Researcher: The target is a bacterial methylated-DNA--protein-cysteine methyltransferase.

Target sequence: MTRGHFYTVFRTAAGWMGLLGSGAGLRRVVLPQGSESEVRRALGDDAIFSPDFFTDIVARLTAYFEGERVDFRDKLDFSPATGFQRAVWRAARRIPYGETRSYGWLAGQIGRPGAARAVGQALGRNPLPVIVPCHRVLGGGGGLGGYRGGLEVKRFLLRLEAGNDPA

Starting minibinder: MTLEELLDLIEELKPTPRTRRWLRRVREERRRSGGGRLSPETRESIARVFRRTVARAYLAAMARNPAFRAEAEAKLDFHDRLMDEALRR

Computed backbone of the complex, before any changes:
Amino acid sequence: MTRGHFYTVFRTAAGWMGLLGSGAGLRRVVLPQGSESEVRRALGDDAIFSPDFFTDIVARLTAYFEGERVDFRDKLDFSPATGFQRAVWRAARRIPYGETRSYGWLAGQIGRPGAARAVGQALGRNPLPVIVPCHRVLGGGGGLGGYRGGLEVKRFLLRLEAGNDPA
Amino acid sequence: MTLEELLDLIEELKPTPRTRRWLRRVREERRRSGGGRLSPETRESIARVFRRTVARAYLAAMARNPAFRAEAEAKLDFHDRLMDEALRR
Repeated sequence: MTRGHFYTVFRTAAGWMGLLGSGAGLRRVVLPQGSESEVRRALGDDAIFSPDFFTDIVARLTAYFEGERVDFRDKLDFSPATGFQRAVWRAARRIPYGETRSYGWLAGQIGRPGAARAVGQALGRNPLPVIVPCHRVLGGGGGLGGYRGGLEVKRFLLRLEAGNDPA
Repeated sequence: MTLEELLDLIEELKPTPRTRRWLRRVREERRRSGGGRLSPETRESIARVFRRTVARAYLAAMARNPAFRAEAEAKLDFHDRLMDEALRR
């Protein structure tokens, strides 16, 4: 189903990023990479290059990596995901910029108290990092837990956001 | 590390144009005070700008060279200690 999808590749202060989406919504974000070609490879072969489709979200991601407070309320396409994954990712989107929540809190938000481990697994499969802010979800005792781009990336994303919002 | 060295480090980490404009204002405030202590508000602002500037620089570095991730935590802690020292003065 990547046929009929659009993509773009763009530069931010943190590196090259990519977006995949359609009229049904954004489908994938590629976290910063060292080169444009790495990003293109990560987006797959069947999508159509269409930067004009993404003008607004590109501007907001660029501002985010400049250190600005940005909210991502974009339409997202979770169609390949399970109902549980969708519930987790939708709840994560409610966590405000510069704030964090626990896996247990998020499990409670989706009506599944006690499912913190399964929540963590769903967050690890997040196709839209930054936009769906899984980096804002922490383990008990404030530990980082896991992260799709590596724990170092999660730590620096949290620090980028904290630099704008003194606690 | 001194406050001036902290401000120099922010400049060396390739700040955004907004951060450069902010940095010029901070240096002017310091000159107008004869090199004296900056206000608590300005000192807190320096801490925020330094943290985000370091974070952005290291995200870019890790993107360019994934092997750099192995030392990123130690670098973060090192920069935090330098910042704290500079702002105590």

Modeller: All structures and binding changes here are computed predictions, not laboratory measurements.

Researcher: Which way does binding move with histidine in place of the binder's Ala63?

Modeller: Predicted binding deteriorates, so the starting design remains the incumbent. Ala63 rests against the target's Pro32 and Gln33 and makes a backbone hydrogen bond with Gly34. The mutant cannot be placed reliably, perhaps because such a close approach leaves no room for a ring.

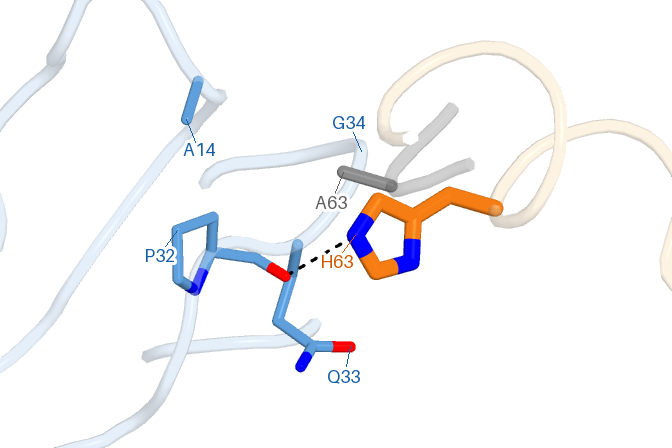
Histidine in place of Ala63 near target Pro32, Gln33 and Gly34, with the old side chain gray, the new orange and target residues blue. Only one of the repeated predictions is pictured each time, with dashes for its possible hydrogen bonds; some don't hold up in repeat predictions, and the text doesn't count them.

Researcher: What happens with leucine in place of Met62 and serine in place of Glu73?

Modeller: Predicted binding goes up, and both substitutions are kept. Met62 lay against the target's Glu152 and Phe156, whereas leucine only grazes Glu152 and Val153. Ser73 replaces a salt bridge to target Arg155 with a hydrogen bond, and binder Arg69 gains a salt bridge to Glu152. Neither substitution can be credited alone.

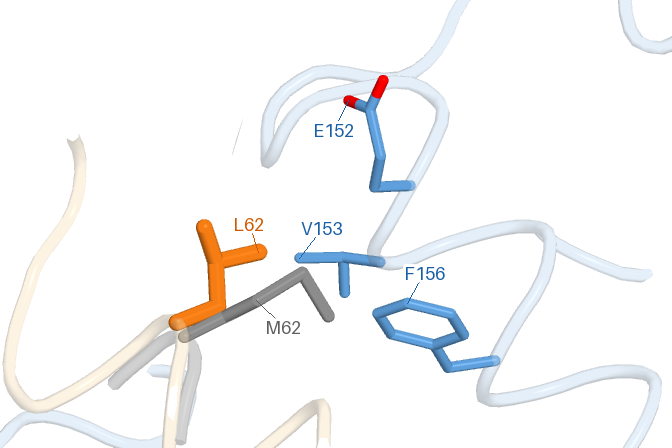
Leucine in place of Met62, beside target Glu152, Val153 and Phe156.

Researcher: How would you characterise asparagine in place of Asp80?

Modeller: Impaired binding is predicted, so the incumbent stays. A salt bridge to target Arg159 gives way to a hydrogen bond with target Asp165, suggesting that the negative charge matters.

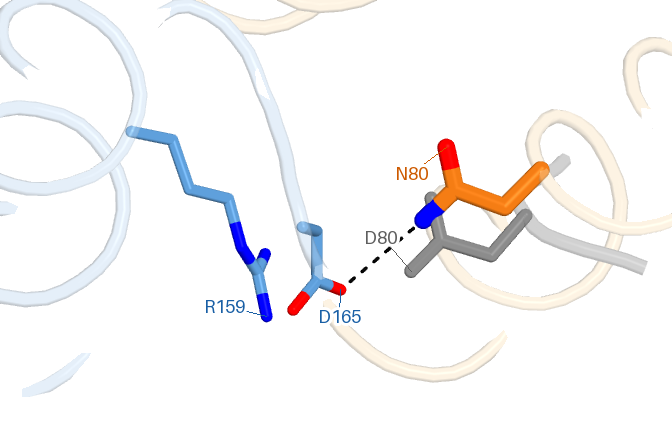
Asparagine in place of Asp80, with target Arg159 and Asp165.

Researcher: Is it a gain or a loss to put phenylalanine in place of Thr16, glutamate in place of Arg52 and aspartate in place of Ala60?

Modeller: A large predicted loss, with no dependable binding arrangement. In the incumbent, Thr16 touches target Glu66, Arg52 lies along Leu160 and hydrogen-bonds to the Gly163 backbone, and Ala60 meets Ala14. Reversing a charge or crowding a small contact could each be responsible.

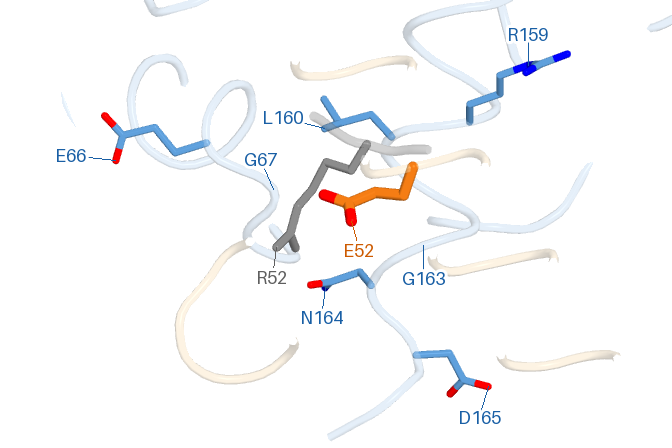
Glutamate in place of Arg52, near target Leu160 and Gly163.

Researcher: Which direction for tyrosine in place of Ala55 and tryptophan in place of Leu76?

Modeller: Sharply downward in the prediction, and the placement becomes uncertain. Both original residues sit against the target's Phe156 and Arg159, with Leu76 also reaching Arg155. Two large rings may overfill that shared surface.

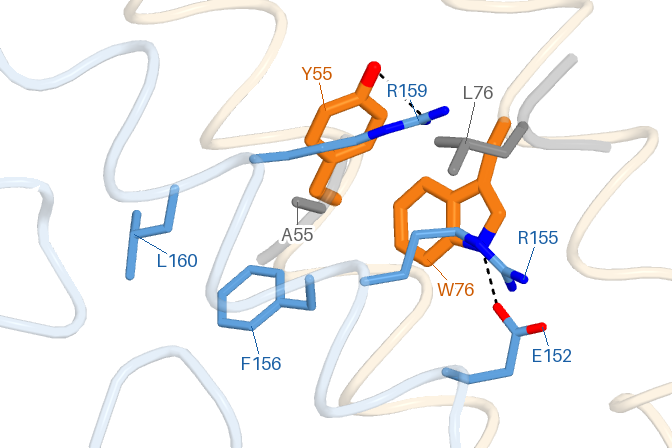
Tyrosine in place of Ala55 and tryptophan in place of Leu76, around target Arg155, Phe156 and Arg159.

Researcher: What happens with glutamate in place of Ala55 and tyrosine in place of Arg64?

Modeller: Binding likely drops a long way, and no trustworthy complex emerges. Arg64 only brushes target Gly34, while Ala55 nestles against Phe156 and Arg159. I suspect position 55 needs a small side chain, though neither of its replacements appears alone.

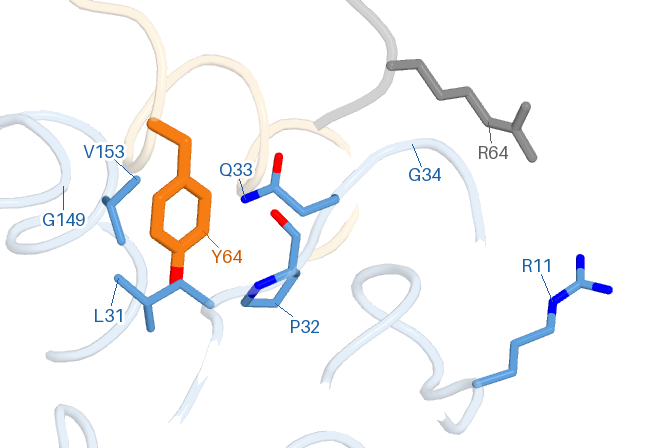
Tyrosine in place of Arg64, overlaid on the earlier design's pose near target Gln33 and Gly34.

Researcher: Characterise serine in place of Thr16, lysine in place of Arg56 and glutamate in place of Ala60.

Modeller: Severely impaired predicted binding, with the docking left unresolved. The original residues touch target Glu66, Ala13 and Ala14, respectively. As with the earlier aspartate, an acid at 60 may suit Ala14's nonpolar surface poorly, but the other substitutions could contribute.

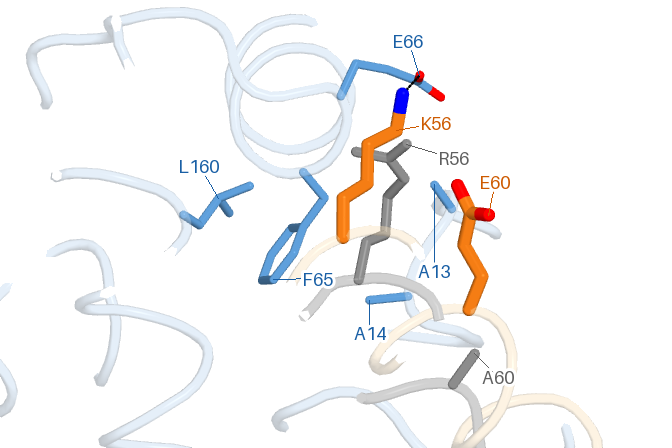
Lysine in place of Arg56 and glutamate in place of Ala60, near target Ala13 and Ala14.

Researcher: Gain or loss for isoleucine in place of Arg48, phenylalanine in place of Leu59 and asparagine in place of Asp80?

Modeller: A large computed loss, without a credible bound position. Arg48 contacts target Gly163, and Leu59 sits among Ala14, Phe65, Val153 and Phe156. Asn80 alone costs less, so the other substitutions probably add damage, perhaps by crowding that hydrophobic pocket.

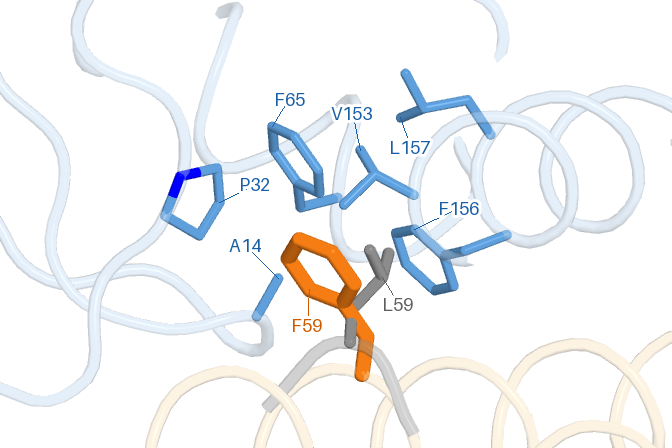
Phenylalanine in place of Leu59, among target Ala14, Phe65, Val153 and Phe156.

Researcher: Which way does arginine in place of Leu59 take binding?

Modeller: Steeply downward in the prediction, with no reliable fit. It puts a long, charged side chain where leucine meets the target's Phe65, Val153 and Phe156. The pocket seems to favor a nonpolar group of about leucine's size.

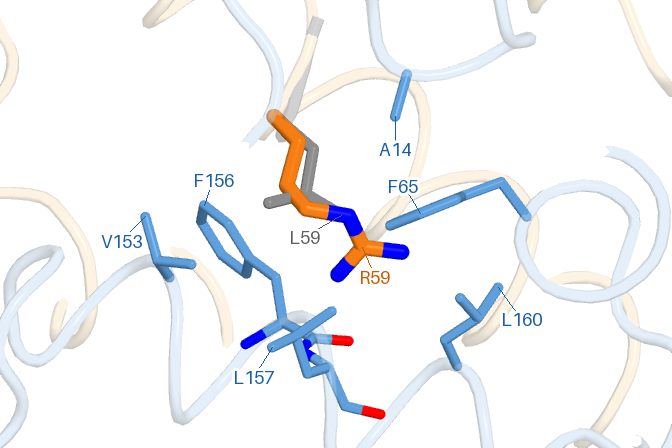
Arginine in place of Leu59, overlaid on the earlier design's pose among target Phe65, Val153 and Phe156.

Researcher: What happens with threonine in place of Val54?

Modeller: Binding likely goes up, making this mutant the incumbent. Valine has no consistent target contact, but the similarly sized threonine offers a hydroxyl that hydrogen-bonds to target Arg159, plausibly explaining the gain. Binder Arg51 also gains a backbone hydrogen bond to Arg159, and binder Ala55 shifts from Phe156 to Leu160.

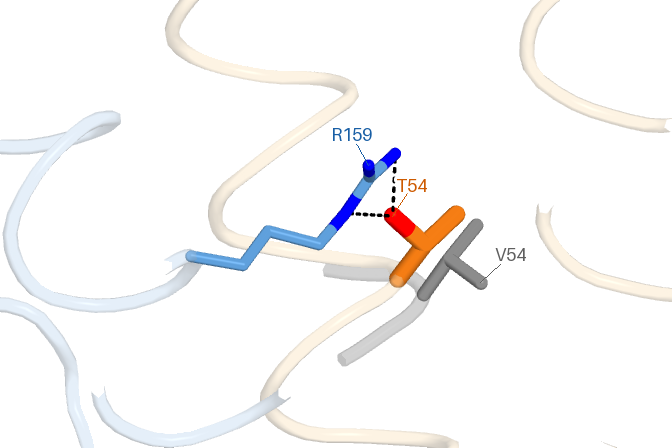
Threonine in place of Val54, beside target Arg159.

Researcher: Characterise tryptophan in place of Arg52, leucine in place of Tyr58 and isoleucine in place of Ala72.

Modeller: Greatly impaired binding is predicted, and the pose is doubtful. Arg52 lies against target Gly67 and Gly163, while Tyr58 and Ala72 both meet Phe156. Reshaping all three may spoil the fit, but I cannot single one out.

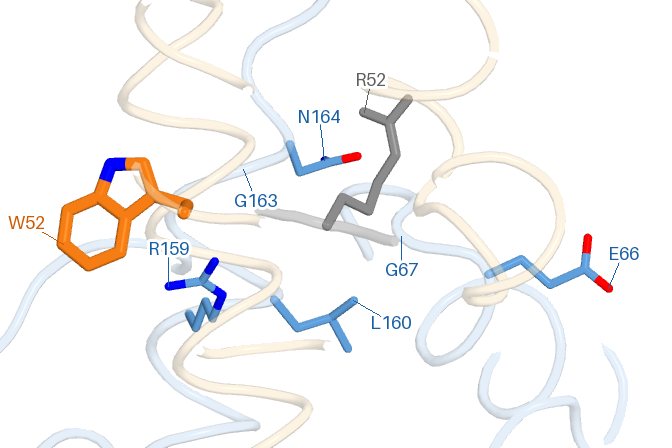
Tryptophan in place of Arg52, overlaid on the earlier design's pose near target Gly67 and Gly163.

Researcher: Would isoleucine in place of Arg56 and phenylalanine in place of Tyr58 be a gain or a loss?

Modeller: A predicted gain, and both are carried forward. Arg56 rested on target Ala13; isoleucine keeps that contact and adds Phe65, Glu66 and Leu160. Phe58 stays against target Phe156, as tyrosine did. The wider hydrophobic contact is an appealing explanation, although the substitutions arrive together.

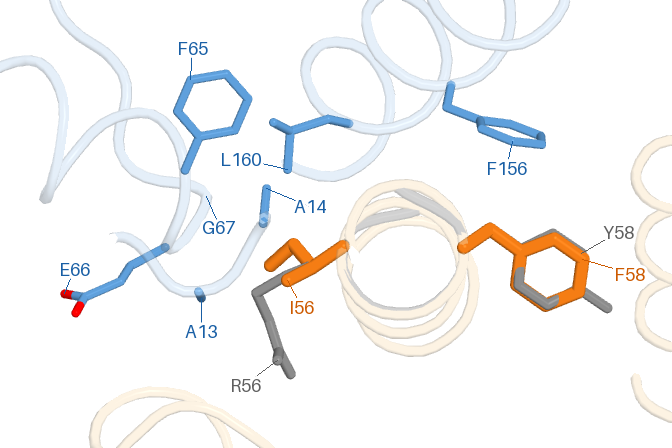
Isoleucine in place of Arg56 and phenylalanine in place of Tyr58, with target Ala13, Phe65, Leu160 and Phe156.

Researcher: Does binding shift with alanine in place of Ser45?

Modeller: There is essentially no predicted change, so the incumbent stands. Neither side chain holds a contact with the target. Binder Leu59 picks up target Leu157, without evident benefit.

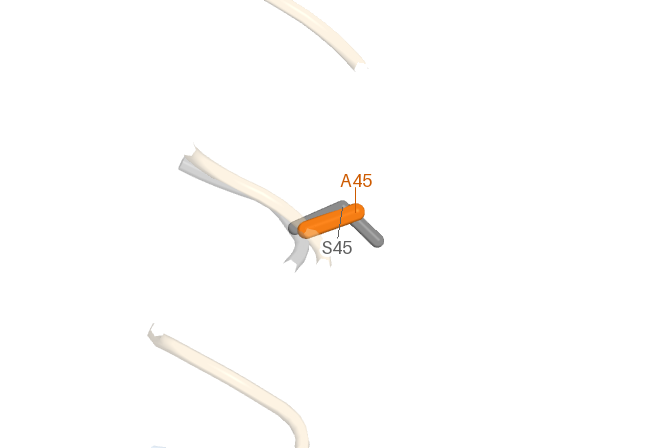
Alanine in place of Ser45, with no target residue close enough to draw.

Researcher: What happens with histidine in place of Arg64?

Modeller: Binding likely stays put, and we keep arginine. Both residues merely skim target Gly34, and binder Leu59 again reaches Leu157. This tolerance adds a little to my suspicion of Glu55 in the earlier pairing with Tyr64.

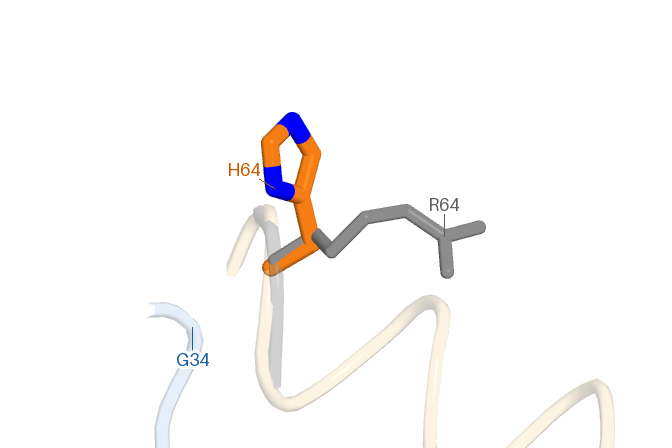
Histidine in place of Arg64, near target Gly34.

Researcher: Characterise phenylalanine in place of Leu62.

Modeller: Impaired predicted binding, so leucine stays. In the incumbent it now lies against target Glu152 and Phe156. The ring keeps both and adds Val153, while binder Leu59 reaches Leu157. These added contacts do not explain the decline.

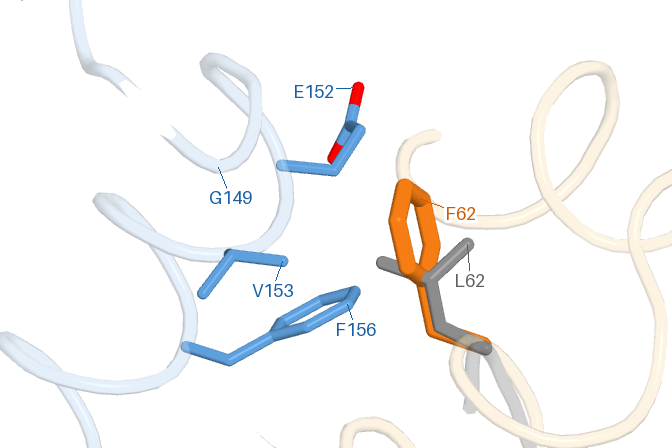
Phenylalanine in place of Leu62, against target Glu152, Val153 and Phe156.

Researcher: Gain or loss for tyrosine in place of Trp22, valine in place of Leu76 and leucine in place of His79?

Modeller: A predicted gain, and all three are kept. Positions 22 and 79 have no lasting target contact before or after, and the smaller Val76 retains leucine's contacts with target Phe156 and Arg159. Elsewhere, binder Lys14 gains a salt bridge to Glu66 as Thr16 leaves it, and binder Arg52 and Leu59 reach Leu160 and Leu157, respectively. The binder may settle differently, but no single substitution earns the credit.

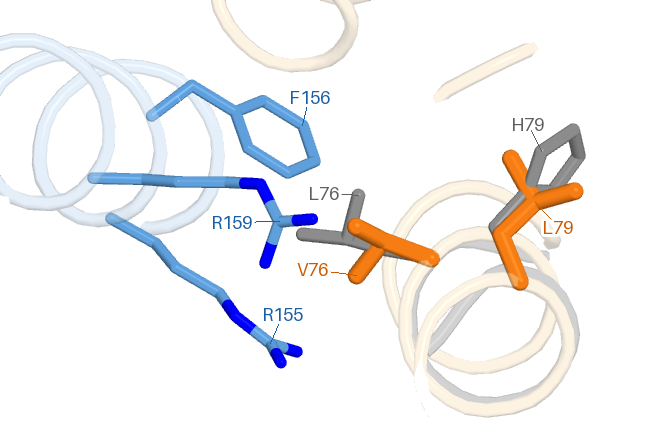
Valine in place of Leu76 and leucine in place of His79, near target Arg155, Phe156 and Arg159.

Researcher: Which design is best overall?

Modeller: That last mutant, with a confidently modelled interface and far better predicted binding than the start.

Final sequence: MTLEELLDLIEELKPTPRTRRYLRRVREERRRSGGGRLSPETRESIARVFRRTTAIAFLAALARNPAFRAEASAKVDFLDRLMDEALRR

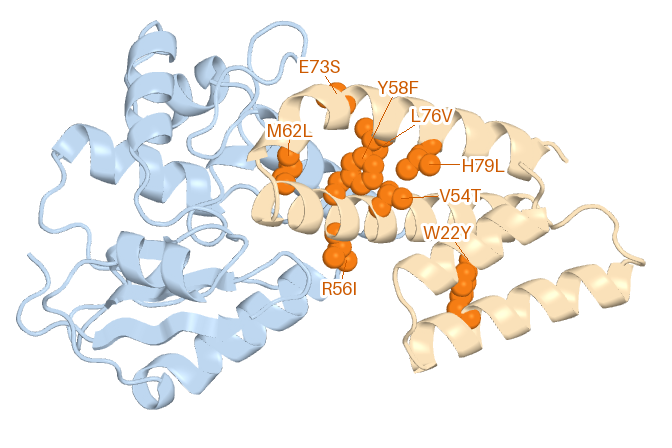
The final complex, with the target pale blue, the binder pale orange and side chains that differ from the start as orange spheres.

Researcher: What does this target want from a binder?

Modeller: The predictions favor a nonpolar center, with binder Ile56, Phe58, Leu59, Leu62 and Val76 covering the target's Phe65, Val153, Phe156 and Leu160. Alanine suits the close approaches at binder positions 55, 60, 63 and 72, though only 63 is tested alone.

Around that center, they favor an acid at 80 and a hydroxyl at 54 for target Arg159. In the final model, binder Ser73 and Asp77 meet Arg155; binder Lys14, Arg18 and Arg69 pair with Glu66, Glu68 and Glu152, respectively; and binder Arg52 hydrogen-bonds to Gly163 and Asn164.

They argue against arginine at 59, bulky rings at 62 or 63 and neutralising Asp80. More tentatively, since the evidence comes from combined substitutions, they discourage acids at 60, enlarging Ala55 and replacing Arg52.